The binder covered one face of a bacterial RelE/StbE family addiction module toxin. This surface combined a hydrophobic patch, formed by a strand and two helices, with a lysine-rich helical stretch and a neighbouring loop bearing a tyrosine.

Target sequence: MIWAVEFLPEAEDDFSRLDGSRQRLIAKAIEKARKNPLPSTEGGYGKPLGNHSVSALAELLKIKLKQQGLRIVYRLQRTDTRMLIIVIGVRTDGEVYKETQRRIDRHK

Starting minibinder, 85 residues: NKKKDSPNSLMGVIKKLEKEIEEAALRIANGSDSADKPVSKKAFRIGYRKAAMKELGMTYKEAEAEAEYKVEEYAKKYGAPDEDQ

Computed backbone of the complex, before any changes:
Amino acid sequence: MIWAVEFLPEAEDDFSRLDGSRQRLIAKAIEKARKNPLPSTEGGYGKPLGNHSVSALAELLKIKLKQQGLRIVYRLQRTDTRMLIIVIGVRTDGEVYKETQRRIDRHK
Amino acid sequence: NKKKDSPNSLMGVIKKLEKEIEEAALRIANGSDSADKPVSKKAFRIGYRKAAMKELGMTYKEAEAEAEYKVEEYAKKYGAPDEDQ
Repeated sequence: MIWAVEFLPEAEDDFSRLDGSRQRLIAKAIEKARKNPLPSTEGGYGKPLGNHSVSALAELLKIKLKQQGLRIVYRLQRTDTRMLIIVIGVRTDGEVYKETQRRIDRHK
Repeated sequence: NKKKDSPNSLMGVIKKLEKEIEEAALRIANGSDSADKPVSKKAFRIGYRKAAMKELGMTYKEAEAEAEYKVEEYAKKYGAPDEDQ
């Protein structure tokens, strides 16, 4: 099964600000994750946030590149077999969460 | 519109990566650095599995499943035989 990948404009901007080596690492992580983007609790690559607030309700998932301090946040859209990339960058989990929520609210 | 189609865009970098993996698969399938001729579906599948494991860090089962999908794309494009000739 192949999952489609789409990006918010802000996520494309995030990507463009990274250097080429980080861009390649992000691309590899996305390409690998799109083969099984389900939550890790369902055997996928996505890390769900706990029962706290919006992330559990909105199917928000992240991929953490621990060595580089990079995070990729996406919304899983099961009915469309699609990953919507929301945030890419070097941020703490709290900062990533806040920015993710802000971007989602902007595009409602 | 130019950002979405540029080679430096996120999708452009992903497409470049996919091309590099296919080229690596062909080199493995041919047993050389040459990636300029079609190989059999069997040889391409094995090469693609190995390339995906190396470049994307896929497990054997993940890479084999992906290779099964990619080999059909390859065969449609180049008319590859089922086995080496």

At the start, the binder's first helix laid L10, M11, V13, I14 and L17 across target F7, F15, A27, K28 and I30. Its second and third helices met target K28, E31, K35 and Y45. All structures were computed, and every verdict on binding came from a predicted score for the interface, not a measurement. Each step was made from, and compared with, the template, meaning the best design up to that point.

## Step 1: position 8

N to L at position 8 left predicted binding about the same. This loop asparagine had only grazed target F15, and leucine found no lasting partner. A backbone hydrogen bond between binder L10 and target E12 disappeared at little apparent cost. The starting design remained the template.

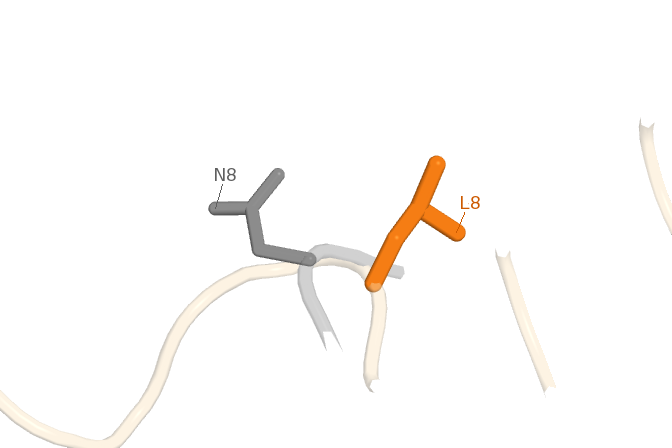
N to L at position 8, with the old side chain gray and the new one orange; target residues, blue in the close-ups, are too distant to appear here. Only one of the repeated predictions is pictured each time, with dashes for its possible hydrogen bonds; the description keeps to bonds found in a majority of the models.

## Step 2: positions 9 and 55

S to H at position 9, with E to Q at position 55, came out behind in the prediction. Binder S9 had brushed target E12 and F15, while binder E55 formed a salt bridge with target K28. The variant could not be placed reliably, so either added bulk or lost charge might have been responsible.

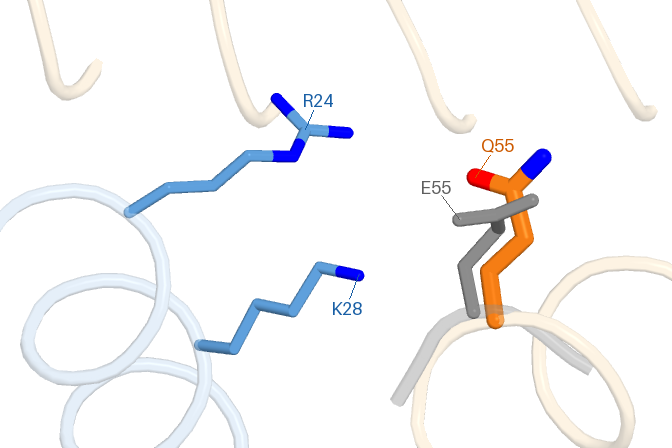
E to Q at position 55, overlaid on the template's pose, with target R24 and K28.

## Step 3: positions 18 and 66

E to D at position 18 and E to R at position 66 were together expected to hurt. The glutamates had formed salt bridges with target R34 and K35, respectively. Aspartate has less reach, and arginine would bring positive charge beside a lysine, but no dependable pose emerged to support either explanation.

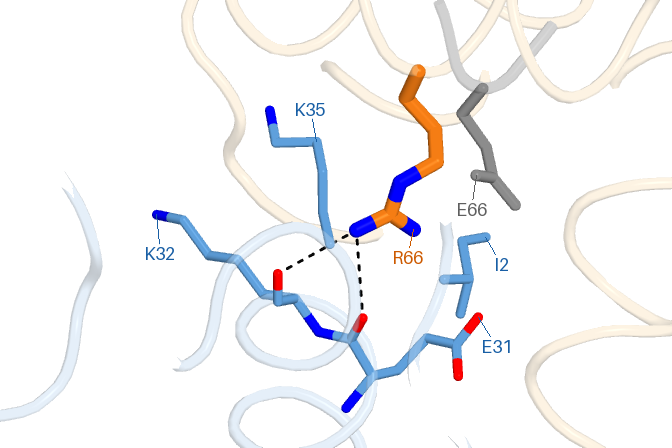
E to R at position 66, with target I2, E31, K32 and K35.

## Step 4: position 9

S to Y at position 9 was inferior by the score, and its placement was uncertain. Both variants with a ring at this loop position had now fallen behind, suggesting limited room beside target E12 and F15, although only tyrosine was tested alone.

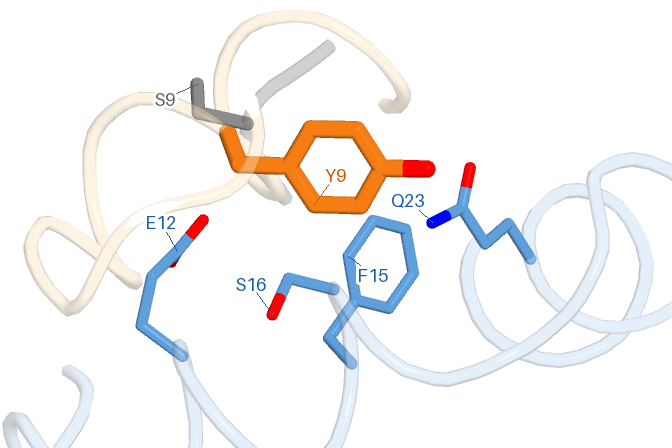
S to Y at position 9, overlaid on the template's pose, with target E12, F15, S16 and Q23.

## Step 5: position 3

K to H at position 3 made no appreciable difference to the prediction. The lysine's glancing contact with target E12 vanished, and had probably contributed little. The template was still the starting design.

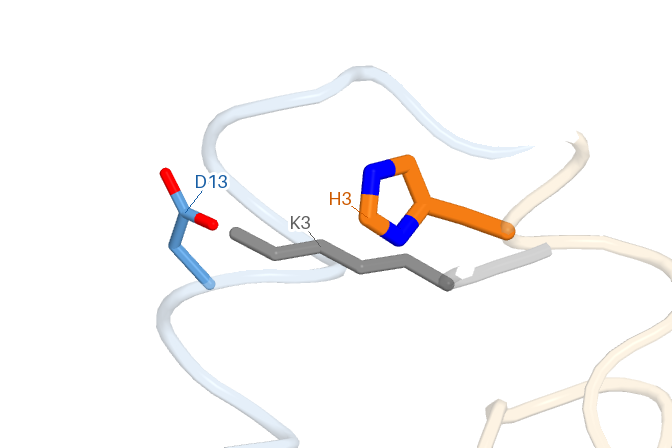
K to H at position 3, with target D13.

## Step 6: position 62

With E to N at position 62, the design was predicted to bind more tightly and became the template. This third-helix glutamate had made a hydrogen bond to target Y45. Asparagine kept it, added others to target N36 and the backbone of G43, and packed against N36 and Y45. An amide can both donate and accept hydrogen bonds, which probably suited this target loop. Binder Y48 also gained a hydrogen bond to target K35.

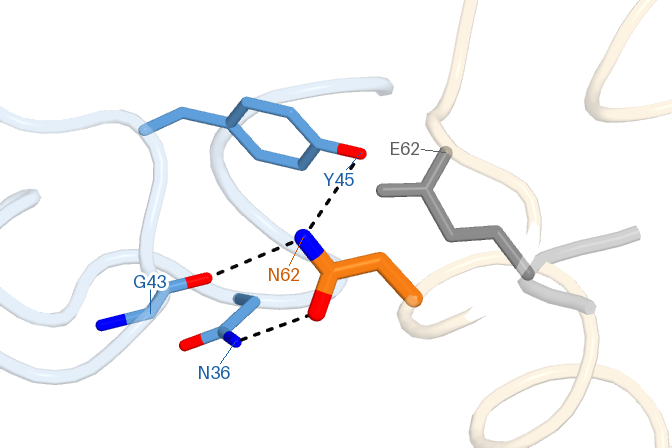
E to N at position 62, with target N36, G43 and Y45.

## Step 7: position 18

E to M at position 18 was expected to reduce affinity. The glutamate had sat near the like charge of target E31, and methionine packed against that residue instead, so the local chemistry did not explain the result. The cost may have lain in shifts elsewhere, including loss of the bond from binder Y48 to target K35, though other contacts were gained.

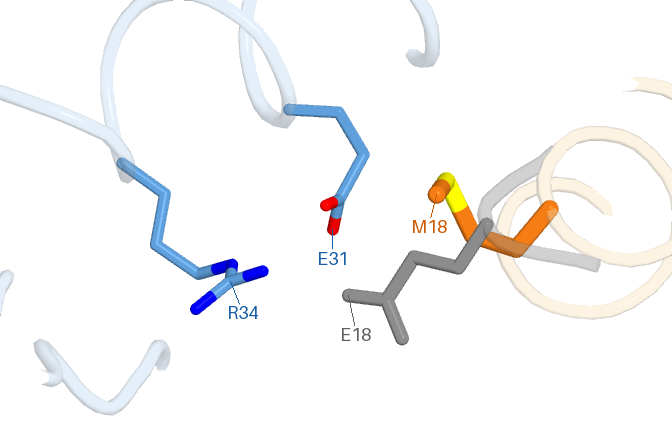
E to M at position 18, with target E31 and R34.

## Step 8: position 14

I to L at position 14 came out ahead in the prediction and was carried forward. Both isomers rested on target F7, A27 and I30, and binder V13 lost its contact with target A27. With no new partner to credit, a plausible inference was that leucine, which branches farther from the backbone, fitted the patch better or favored the first helix.

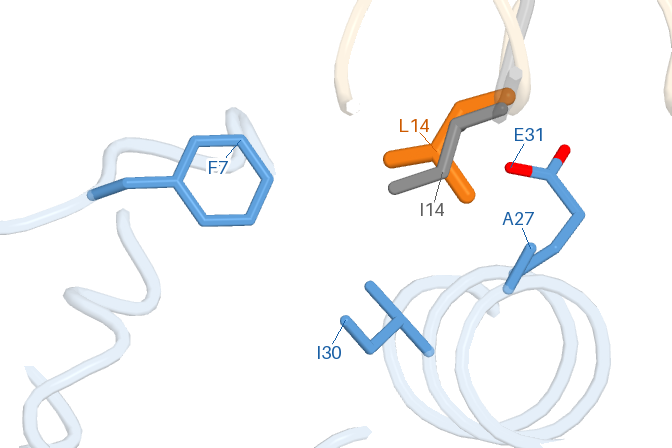
I to L at position 14, with target F7, A27, I30 and E31.

## Step 9: position 62

The variant with N to D at position 62 was predicted to bind more weakly. Aspartate held on to target Y45 but lost N36 and G43, and binder Y48 lost its bond to target K35. Aspartate matches asparagine in size, and both acids had now ranked below the amide, pointing to hydrogen-bond donation or neutrality as the useful property.

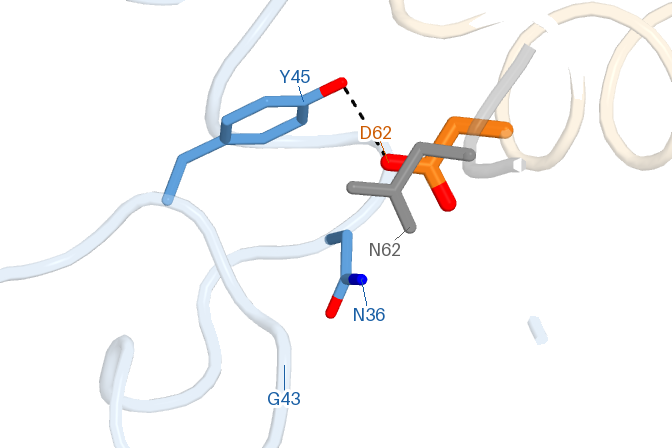
N to D at position 62, with target N36, G43 and Y45.

## Step 10: position 58

M to Q at position 58 came out far behind in the prediction. This loop methionine had lain against target K35 and Y45. Glutamine kept those contacts and added hydrogen bonds to Y45 and the target backbone at K32, but binder N62 lost its bond to target G43 and its packing on N36, and binder Y48 its bond to K35. The new bonds probably could not repay burying a polar group and disturbing its neighbours.

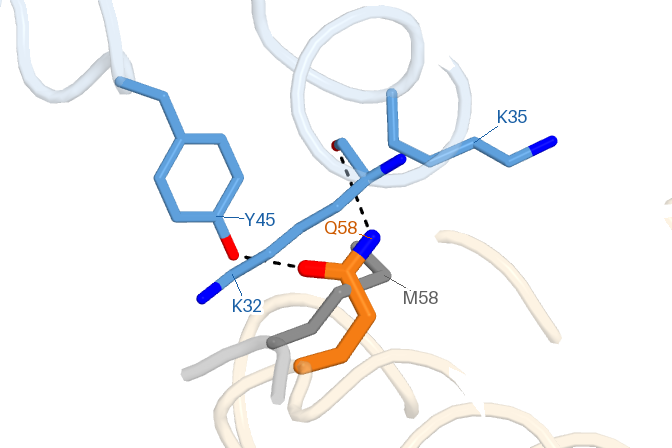
M to Q at position 58, with target K32, K35 and Y45.

## Step 11: positions 57 and 66

G to D at position 57, paired with E to A at position 66, was superior by the score, and both entered the template. Position 57 kept its backbone hydrogen bond to target K32. Alanine gave up the salt bridge to target K35 but still touched it, while binder Y48 and L56 gained packing on that lysine and binder M58 on target K32. Closer packing around the lysines may have outweighed the lost ion pair, though neither substitution was tested alone.

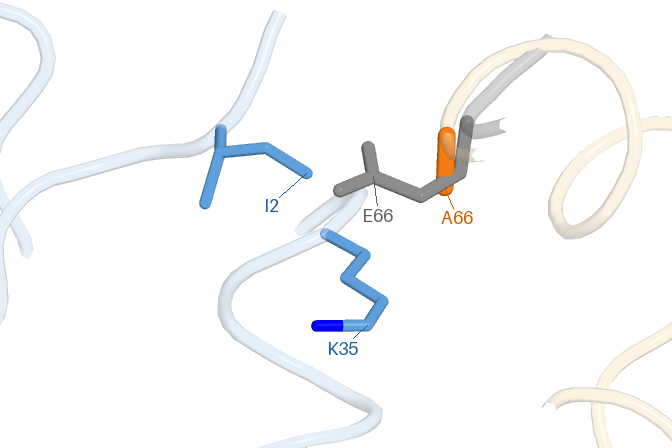
E to A at position 66, with target I2 and K35.

## Step 12: positions 10 and 56

L to Y at position 10 plus L to E at position 56 was expected to reduce affinity sharply. Binder L10 had nestled against target F7, F15 and I30, and binder L56 against target K28, E31, K32 and K35. No trustworthy pose remained. Tyrosine may have crowded the patch, while glutamate may have spoiled packing on the lysines' hydrocarbon stems despite its complementary charge.

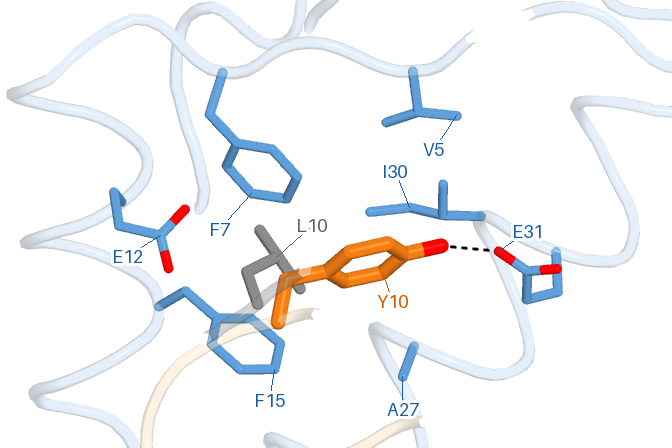
L to Y at position 10, with target residues including F7, F15 and I30.

## Step 13: position 4

K to H at position 4 scored about level with the template and was not kept. The lysine had no persistent partner, and histidine only skimmed target E12, consistent with a peripheral role for this end of the binder.

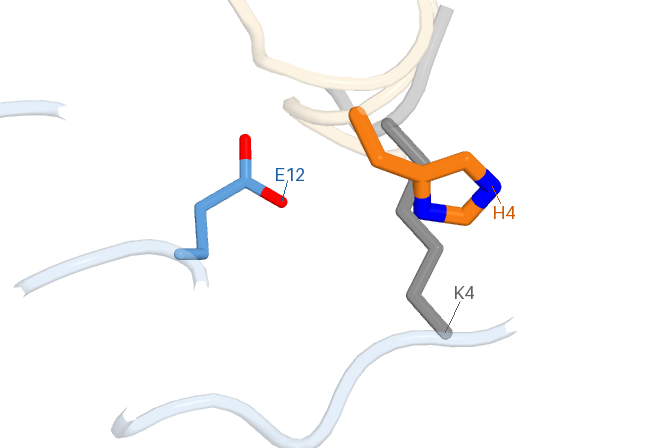
K to H at position 4, with target E12.

## Step 14: positions 18 and 59

Combining E to N at position 18 with T to V at position 59 gave a design predicted to bind far more weakly, with no reliable placement. Binder E18 had by now formed a salt bridge with target K35, which asparagine could not retain. Binder T59 bonded to target Y45 through its backbone, so any effect of valine was probably indirect. The two effects could not be separated.

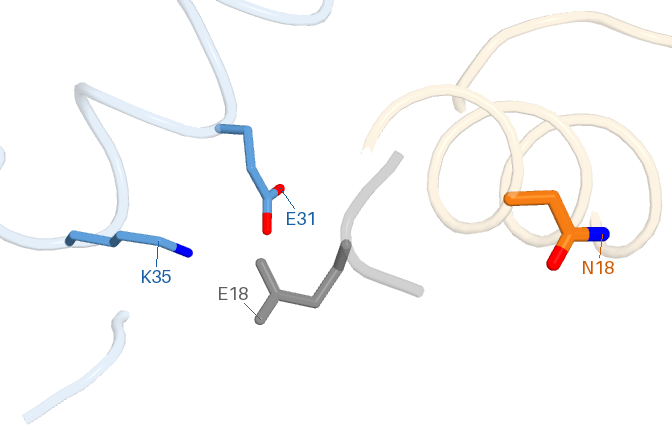
E to N at position 18, overlaid on the template's pose, with target E31 and K35.

## Step 15: positions 17 and 71

L to V at position 17 and V to A at position 71 were jointly expected to enhance affinity, and both were carried forward. Valine kept leucine's contacts with target A27, K28 and E31. Binder V13 regained target A27, and binder E55 added a backbone hydrogen bond to target K28. The smaller side chain may have let the helices settle closer, although position 71, which had no lasting target contact, could have acted through the fold.

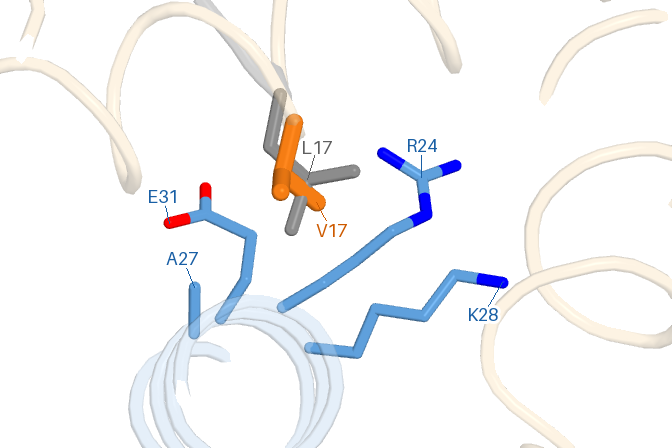
L to V at position 17, with target R24, A27, K28 and E31.

## Step 16: positions 18 and 66

E to N at position 18, this time with A to W at position 66, was far inferior by the score. Tryptophan reached target I2, but target K35 lost both its salt bridge to position 18 and its hydrogen bond to binder Y48. Binder L14 also parted from target F7. Both variants carrying N18 had fared very poorly, which cast suspicion on it without isolating it.

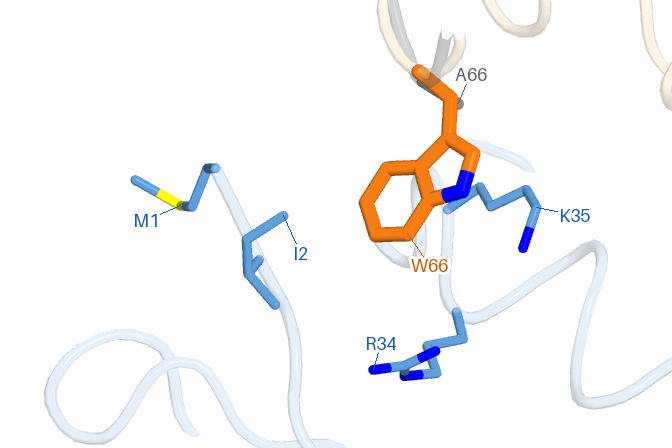
A to W at position 66, with target M1, I2, R34 and K35.

## Step 17: positions 17 and 58

V to E at position 17 together with M to Y at position 58 was expected to hurt badly. The complex could not be modelled with confidence, leaving the reasons speculative. Glutamate would put a charge against target A27 and near E31, while a rigid ring might not fit where methionine had lain among target K32, K35 and Y45.

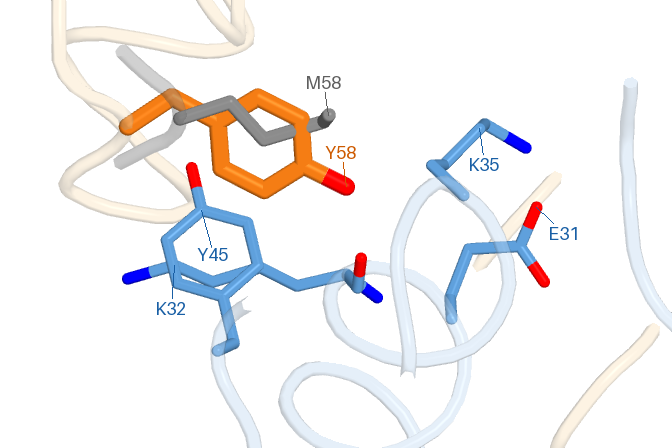
M to Y at position 58, with target E31, K32, K35 and Y45.

## Step 18: positions 59 and 83

T to N at position 59 and E to D at position 83 left the prediction essentially unchanged, and neither was kept. The hydrogen bond from position 59 to target Y45 survived, as a backbone bond readily can, and position 83 had no stable target contact in either form.

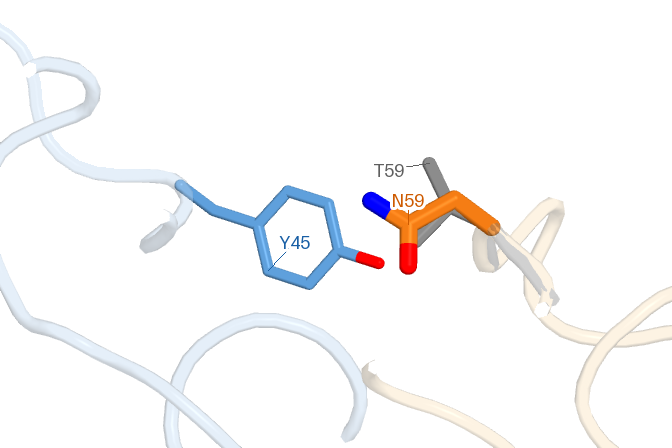
T to N at position 59, with target Y45.

## The best design

The template from step 15 ranked highest, far ahead of the start in the prediction. It carried I to L at position 14, L to V at 17, G to D at 57, E to N at 62, E to A at 66 and V to A at 71.

Final sequence: NKKKDSPNSLMGVLKKVEKEIEEAALRIANGSDSADKPVSKKAFRIGYRKAAMKELDMTYKNAEAAAEYKAEEYAKKYGAPDEDQ

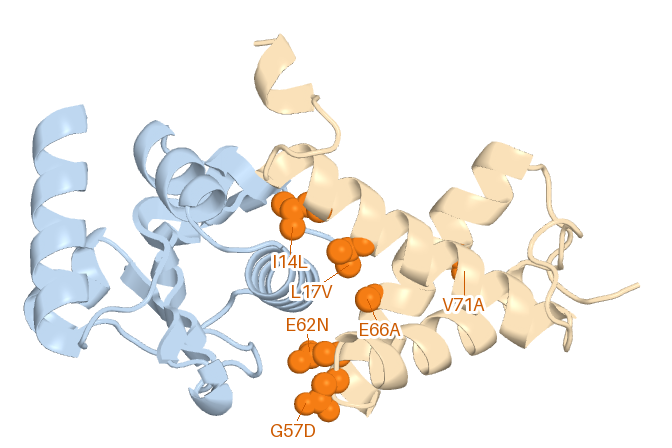
The final complex, with the target pale blue, the binder pale orange and side chains that differ from the start as orange spheres.

## What this target wanted

The predictions favored an aliphatic face on the binder's first helix, with L10, M11, V13, L14 and V17 covering the patch around target F7, F15, A27 and I30. They also favored an amide at binder position 62, bonding to target N36, G43 and Y45. Leucine at 14 and asparagine at 62 had the clearest support, since each was tested alone.

Between those sites, the best design packed Y48, L56, M58 and a small A66 around target K28, K32 and K35. Binder E18, E20 and E55 supplied salt bridges to target K35, R24 and K28, respectively. Binder positions 57 and 59 bonded through the backbone, and positions 3, 4, 8 and 83 seemed to matter little.

The predictions disfavored tyrosine at binder position 9, an acid at 62, glutamine at 58 and every variant that replaced E18. Paired substitutions argued more tentatively against large rings at 10, 58 and 66, and against acids at the packing positions 17 and 56, even with target lysines close by.